# Side-chain swaps in a nanobody against a Macrococcus XRE family regulator

The surface covered by this nanobody lies on an XRE family transcriptional regulator from Macrococcus. It is built from helices and their adjoining loops, and it mixes hydrophobic side chains with acidic and amide groups.

Target sequence: MDNAQIMAAIKYHRENLGYTSSEVADAIGYDVSKYSRLENNKQPILGSEMVSIAQLFNMTLDELIHIPTRKR

Starting nanobody (VHH): EVQLQASGGGLVQPGGSLRLSCAASGITVSTAFMSWYRQAPGKQREVVATINTGGRTYYQDSVEGRFTISRDMAKNTVYLQMNSLKPEDTAVYFCNAIIIGGGILNYWGQGTQVTVSS

Co-folded model of the target and the binder:
Amino acid sequence: MDNAQIMAAIKYHRENLGYTSSEVADAIGYDVSKYSRLENNKQPILGSEMVSIAQLFNMTLDELIHIPTRKR
Amino acid sequence: EVQLQASGGGLVQPGGSLRLSCAASGITVSTAFMSWYRQAPGKQREVVATINTGGRTYYQDSVEGRFTISRDMAKNTVYLQMNSLKPEDTAVYFCNAIIIGGGILNYWGQGTQVTVSS
Repeated sequence: MDNAQIMAAIKYHRENLGYTSSEVADAIGYDVSKYSRLENNKQPILGSEMVSIAQLFNMTLDELIHIPTRKR
Repeated sequence: EVQLQASGGGLVQPGGSLRLSCAASGITVSTAFMSWYRQAPGKQREVVATINTGGRTYYQDSVEGRFTISRDMAKNTVYLQMNSLKPEDTAVYFCNAIIIGGGILNYWGQGTQVTVSS
């Protein structure tokens, strides 16, 4: 799976949890412009950044990088 | 040191209402992303509602319009008002606090059971 697929999943989860880009940036120690570059695929995400975002979202890395199948 | 005390669960009939409370100590609720999660038997824990540090609220689609998350700064407490309850809302409900500031601090309360049954 490539960086664009990973960031699409992260964006999906961010929006579903109600975090703004600014809030996620603050959580991982970045300004919002740096986080925006990550989310818009201007810069590849680092493993350490993924771990921090997973902690913020209360997710495992596996959950973070996949858009879930709809629950019924 | 940090404690989230969830309460207010119980047994109600479909269409009924409950209010869950999450009393916080060791943190201030306005400095945290406060959320309610729920877990039904055999299912993964899922987010129900979130109120961010600025007071903006977010809801899972299945509860929007029926549930309201709020906070009382004077009591340092977060609430989940649950109206029009359905059997599918049956779960253990958990309060969660996430604090951001050079790192991530993540705190969970114990669950409170909500059962919606005729």

Residues are numbered sequentially along each chain, not by an antibody scheme. Binding has not been measured, and every structure and outcome described here is a computed prediction.

## p.Arg56Gln

Binder Arg56, in CDR2, has no steady contact with the target. The swap is instructive in that predicted binding hardly moves, and the starting design stays. Gln56 also lacks a steady partner, and a new hydrogen bond from the binder's Gly102 backbone to target Asp26 brings no evident benefit.

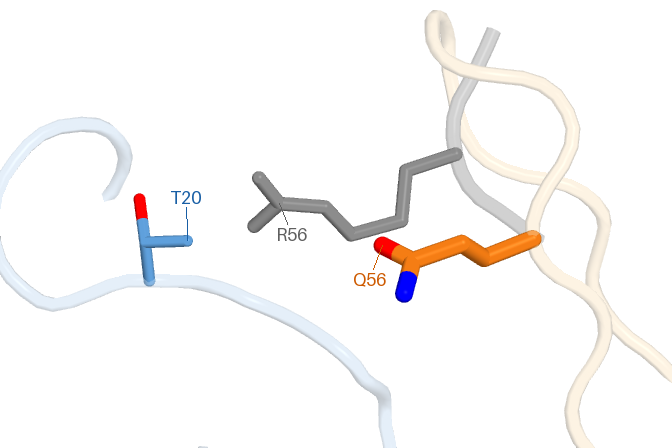
The p.Arg56Gln swap, with the old side chain gray, the new one orange and target Thr20 blue. Each close-up shows one of several predicted models, with close polar atoms joined by dashes; the discussion ignores those that don't recur across predictions.

## p.Ile100Leu + p.Gly103Asn + p.Ile104Leu

In the binder's CDR3, Ile100 rests against target Asp26, Ala27 and Leu56, Gly103 grazes target Ala27, and Ile104 meets target Leu56. So edited, the binder is expected to bind less strongly, and the swaps are dropped. The variant cannot be placed reliably; altered branching or lost glycine flexibility could be responsible.

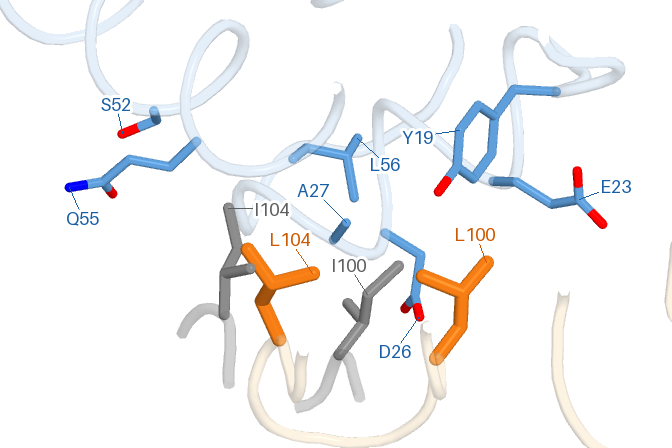
The p.Ile100Leu + p.Ile104Leu swaps with target Asp26, Ala27, Gln55 and Leu56.

## p.Ile98Leu

Binder Ile98, in CDR3, lies against target Leu56. On a first reading, leucine seems to hurt predicted binding, and it is not kept. No dependable pose emerges, but since the two residues are isomers, shape probably matters here.

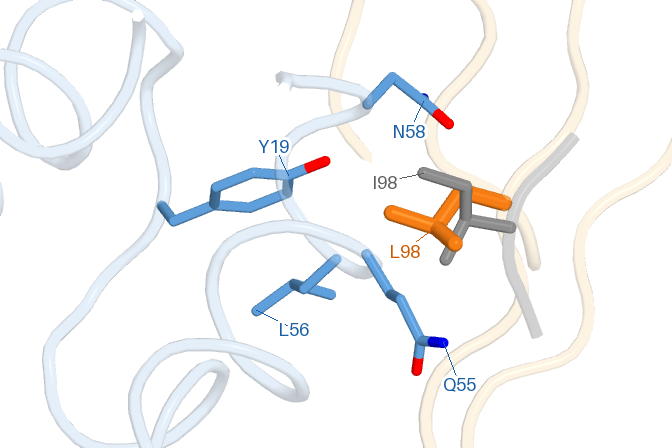
The p.Ile98Leu swap with target Tyr19, Gln55, Leu56 and Asn58.

## p.Phe33Tyr + p.Tyr58Gly + p.Asn106Glu

Binder Phe33 (CDR1) contacts target Tyr19 and Glu23, binder Tyr58 (CDR2) covers target Leu17 and Gly18, and binder Asn106 (CDR3) hydrogen-bonds to target Asn58. Relative to the best design so far, predicted affinity decreases sharply, and the set is discarded. The pose is uncertain, and no single swap can be blamed.

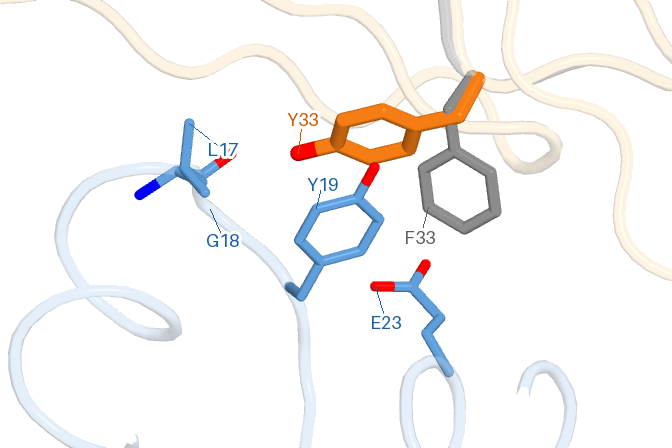
The p.Phe33Tyr swap, overlaid on the earlier pose, with target Tyr19 and Glu23.

## p.Phe33Tyr + p.Asn106Asp

This step again alters binder Phe33, beside target Tyr19 and Glu23, and binder Asn106, the partner of target Asn58. The pair makes predicted binding far weaker and is rejected. Placement is unreliable even with binder Tyr58 intact, which suggests that the added hydroxyl, the negative charge or both are unwelcome.

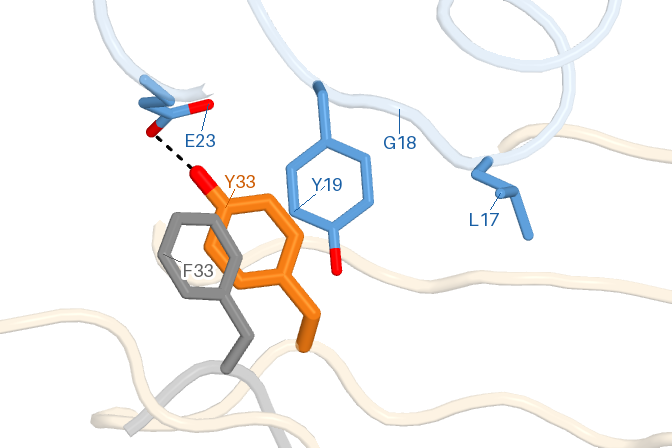
The p.Phe33Tyr swap with target Leu17, Gly18, Tyr19 and Glu23.

## p.Phe33His

Binder Phe33 presents a nonpolar ring to target Tyr19 and Glu23. The swap merits attention because it greatly improves predicted binding, giving a new best design so far. His33 keeps both contacts and hydrogen-bonds to target Glu23, while the binder's Gly102 backbone bonds to target Asp26. A compact ring that can donate a hydrogen bond probably suits this partly polar site.

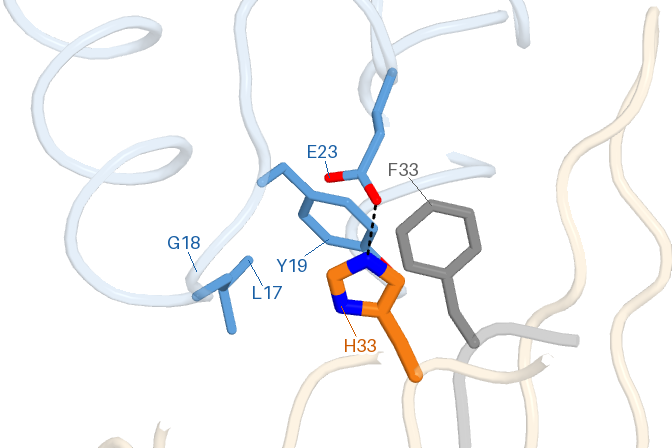
The p.Phe33His swap with target Leu17, Gly18, Tyr19 and Glu23.

## p.His33Phe + p.Tyr58Asn

Binder His33 engages target Tyr19 and Glu23, and binder Tyr58 rests on target Gly18. With these swaps the binder is predicted to bind less strongly, so neither is adopted. Phe33 retains only target Tyr19, while binder Asn58 still meets Gly18. Binder Arg45, Asn52 and Arg56 gain hydrogen bonds, but CDR3 loses contacts. Removing histidine is the likely cost, given the preceding step.

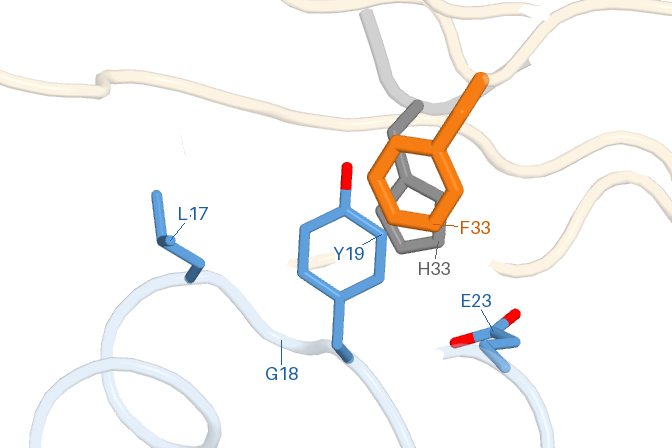
The p.His33Phe swap with target Leu17, Gly18, Tyr19 and Glu23.

## p.Tyr58Thr + p.Asn96His

Binder Tyr58 touches target Gly18, and binder Asn96, in CDR3, hydrogen-bonds to target Asn58. At first sight the pair seems to hurt modelled binding severely, and it is set aside. The bulkier histidine may disrupt that bond, but no trustworthy pose or single swap tests the idea.

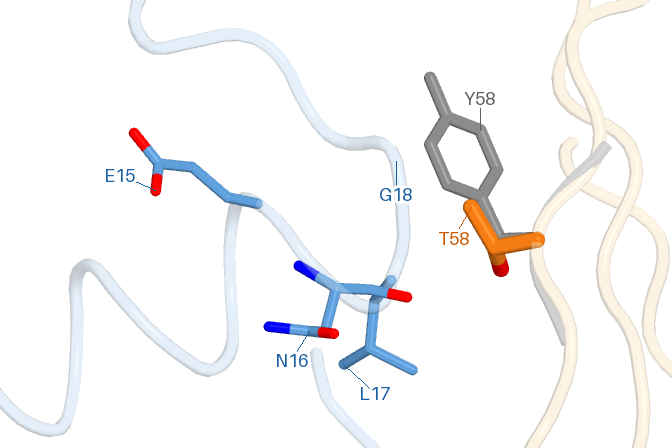
The p.Tyr58Thr swap, overlaid on the earlier pose, with target Asn16, Leu17 and Gly18.

## p.Ile100Val

Binder Ile100 now spans target Tyr19, Glu23, Asp26, Ala27 and Leu56. Computed affinity decreases against the best design so far, so isoleucine stays. Valine, one carbon smaller, no longer reaches target Tyr19 or Leu56. In this setting, that loss apparently outweighs a new bond from binder Asn52 to the target's Gly18 backbone.

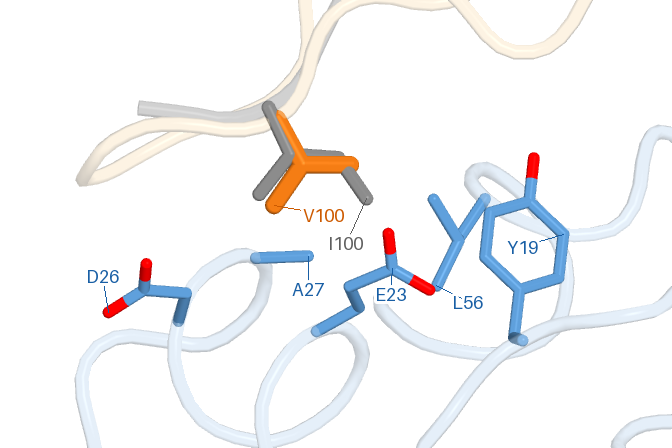
The p.Ile100Val swap with target Tyr19, Glu23, Asp26, Ala27 and Leu56.

## p.Gly102Ser

Binder Gly102, in CDR3, hydrogen-bonds through its backbone to target Asp26. Serine makes predicted binding weaker and is not retained. It has no lasting target contact, perhaps because the loop needs a conformation that glycine adopts more easily.

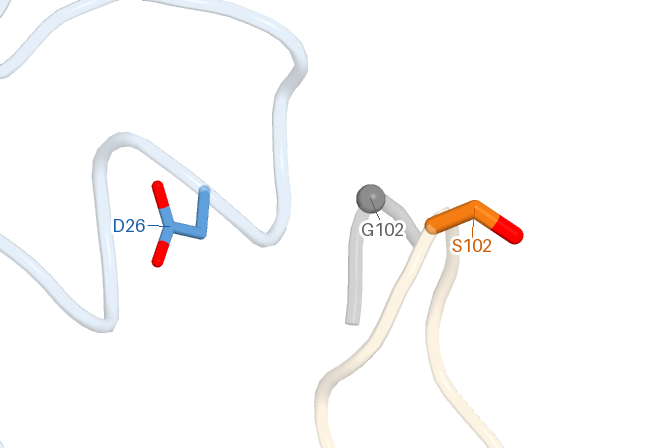
The p.Gly102Ser swap with target Asp26.

## p.Asn52Ser + p.Tyr58Asn

In CDR2, binder Asn52 only brushes target Gly18, while binder Tyr58 sits against it. The pair is of interest because it improves predicted binding, and both swaps are carried forward. Ser52 lightly touches target Glu23, and binder Asn58 keeps the Gly18 contact while hydrogen-bonding to the target's Asn16 backbone.

Binder His33 and Thr50 now bond to the target's Leu17 backbone, and binder Gln44 to target Glu63, although the Gly102 bond and the contact of binder Ile100 with target Tyr19 disappear. Closer pairing with the target's main chain plausibly explains the gain, which neither swap can claim alone.

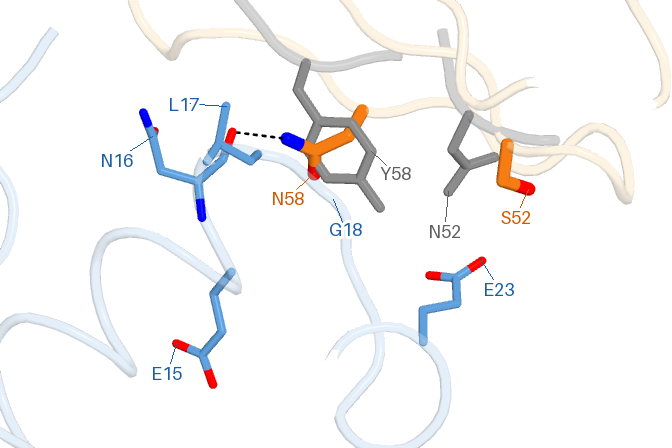
The p.Asn52Ser + p.Tyr58Asn swaps with target Asn16, Leu17, Gly18 and Glu23.

## p.His33Asp

Binder His33 bonds to the target's Leu17 backbone and lies against its Gly18 and Tyr19. With aspartate here, the binder is expected to bind far less strongly, so histidine remains. The pose is unresolved, but a carboxylate lacks both ring and donor and may be repelled by target Glu23.

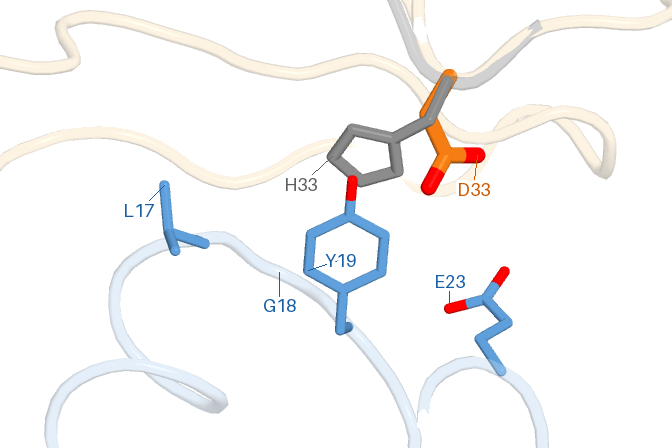
The p.His33Asp swap, overlaid on the earlier pose, with target Leu17, Tyr19 and Glu23.

## p.Ile98Val + p.Ile100Val + p.Asn106Ser

Binder Ile98 skims target Tyr19, Leu56 and Asn58; binder Ile100 contacts target Glu23, Asp26, Ala27 and Leu56; and binder Asn106 bonds to target Asn58. On brief inspection the trio seems to help predicted binding, and it yields the new best design so far.

Val98 keeps the same light contacts, Val100 retains only target Ala27, and Ser106 preserves the hydrogen bond. Binder Tyr37, Gln44 and Ile104 also lose contacts, so the interface does not explain the gain. Val100, unfavorable alone earlier, may depend on its surroundings.

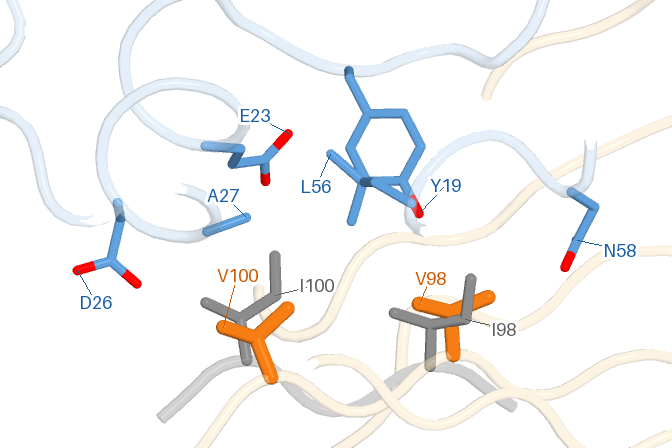
The p.Ile98Val + p.Ile100Val swaps with target Tyr19, Ala27, Leu56 and Asn58.

## p.Thr50Ile

Binder Thr50, in CDR2, touches target Leu17 and hydrogen-bonds to its backbone. Predicted affinity falls steeply from that of the best design so far, and threonine is kept. Ile50, lacking a hydroxyl, meets target Tyr19 instead, and binder His33 and Asn58 lose their bonds to the target backbone. New contacts with target Thr20 and Glu23 apparently cannot replace this network.

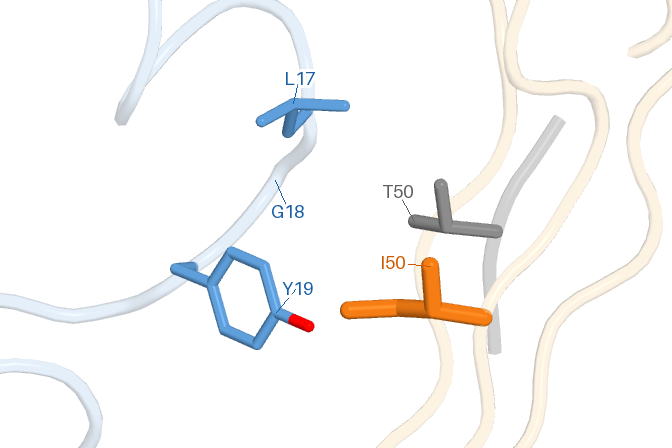
The p.Thr50Ile swap with target Leu17, Gly18 and Tyr19.

## p.Ile104Leu

Binder Ile104 nestles against target Ser52, Gln55 and Leu56. Leucine makes computed binding much weaker and is rejected. It keeps those partners, reaches target Ala27 and adds a backbone hydrogen bond to target Gln55, so the contacts leave the loss unexplained.

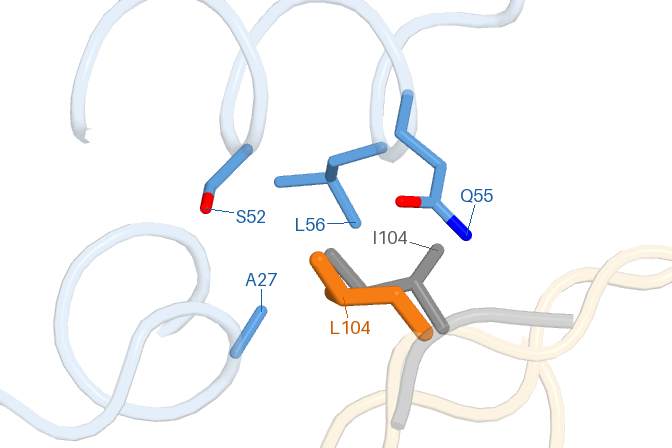
The p.Ile104Leu swap with target Ala27, Ser52, Gln55 and Leu56.

## p.Arg56Ser + p.Val98Ile + p.Ser106Asn

Binder Arg56 now forms a salt bridge with target Glu23 and bonds to the target's Gly18 backbone. Binder Val98 grazes target Tyr19, Leu56 and Asn58, and binder Ser106 bonds to the last of these. The combination is informative because it greatly impairs predicted binding, and it is dropped.

Ile98 meets target Leu56 and Asn106 keeps the bond, but Ser56 has no steady partner, and binder Asn58 leaves target Asn16 and Gly18. Losing arginine plausibly loosens CDR2, though the reversions may contribute.

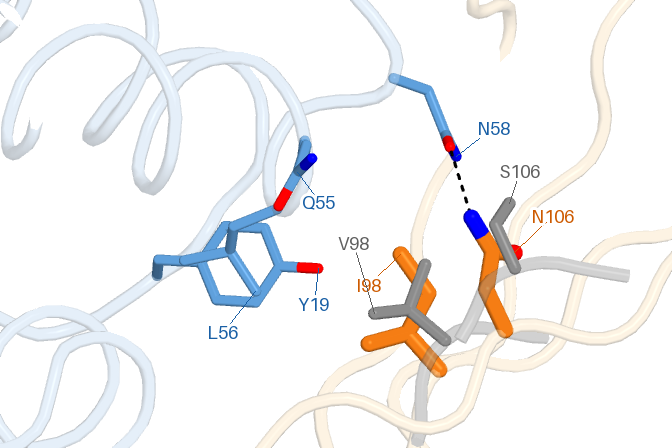
The p.Val98Ile + p.Ser106Asn swaps with target Tyr19, Gln55, Leu56 and Asn58.

## p.His33Thr

Binder His33 bonds to the target's Leu17 backbone and rests on its Tyr19. With threonine, the binder is predicted to bind far less strongly, and the swap is discarded. Thr33 scarcely reaches target Tyr19, and binder Thr50 loses its packing against target Leu17. Threonine is probably too short to replace the ring.

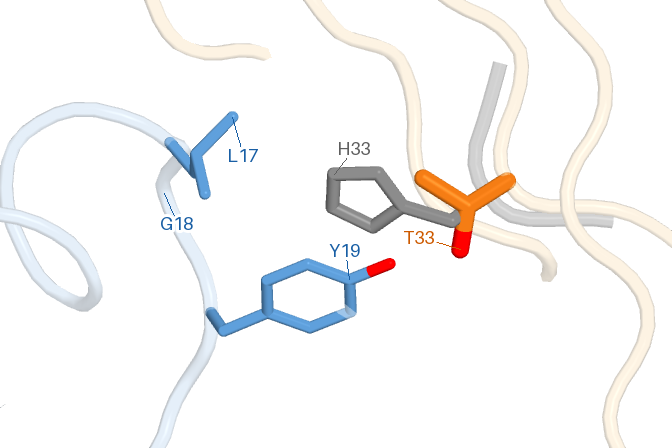
The p.His33Thr swap with target Leu17, Gly18 and Tyr19.

## The resulting design

The best design overall carries p.Phe33His + p.Asn52Ser + p.Tyr58Asn + p.Ile98Val + p.Ile100Val + p.Asn106Ser. Its interface is modelled with confidence, and its predicted binding is far better than at the start.

Final nanobody: EVQLQASGGGLVQPGGSLRLSCAASGITVSTAHMSWYRQAPGKQREVVATISTGGRTNYQDSVEGRFTISRDMAKNTVYLQMNSLKPEDTAVYFCNAVIVGGGILSYWGQGTQVTVSS

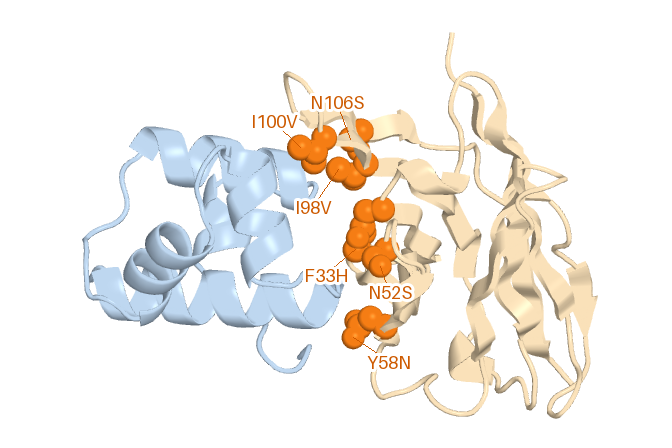
The final complex, with the target pale blue, the binder pale orange and side chains that differ from the start as orange spheres.

The predictions favor a binder that hydrogen-bonds to the target backbone from Asn16 to Gly18. Binder His33 and Thr50 have the clearest support, joined by binder Asn58 and by Arg56, which also pairs with target Glu23. Target Asn58 provides another anchor, held by hydrogen bonds from binder Tyr37, Arg45, Asn96 and Ser106 and flanked by Trp108. Over target Ala27 and Leu56, the favored binder side chains are beta-branched and hydrophobic: isoleucine at 104, and valines at 98 and 100 when introduced together with Ser106.

In the binder, the predictions argue against phenylalanine, aspartate or threonine at 33, isoleucine at 50, leucine at 98 or 104, and serine at 102. Tyrosine at 33, serine at 56, histidine at 96 and acidic residues at 106 also warrant caution, although they appear only in combined swaps.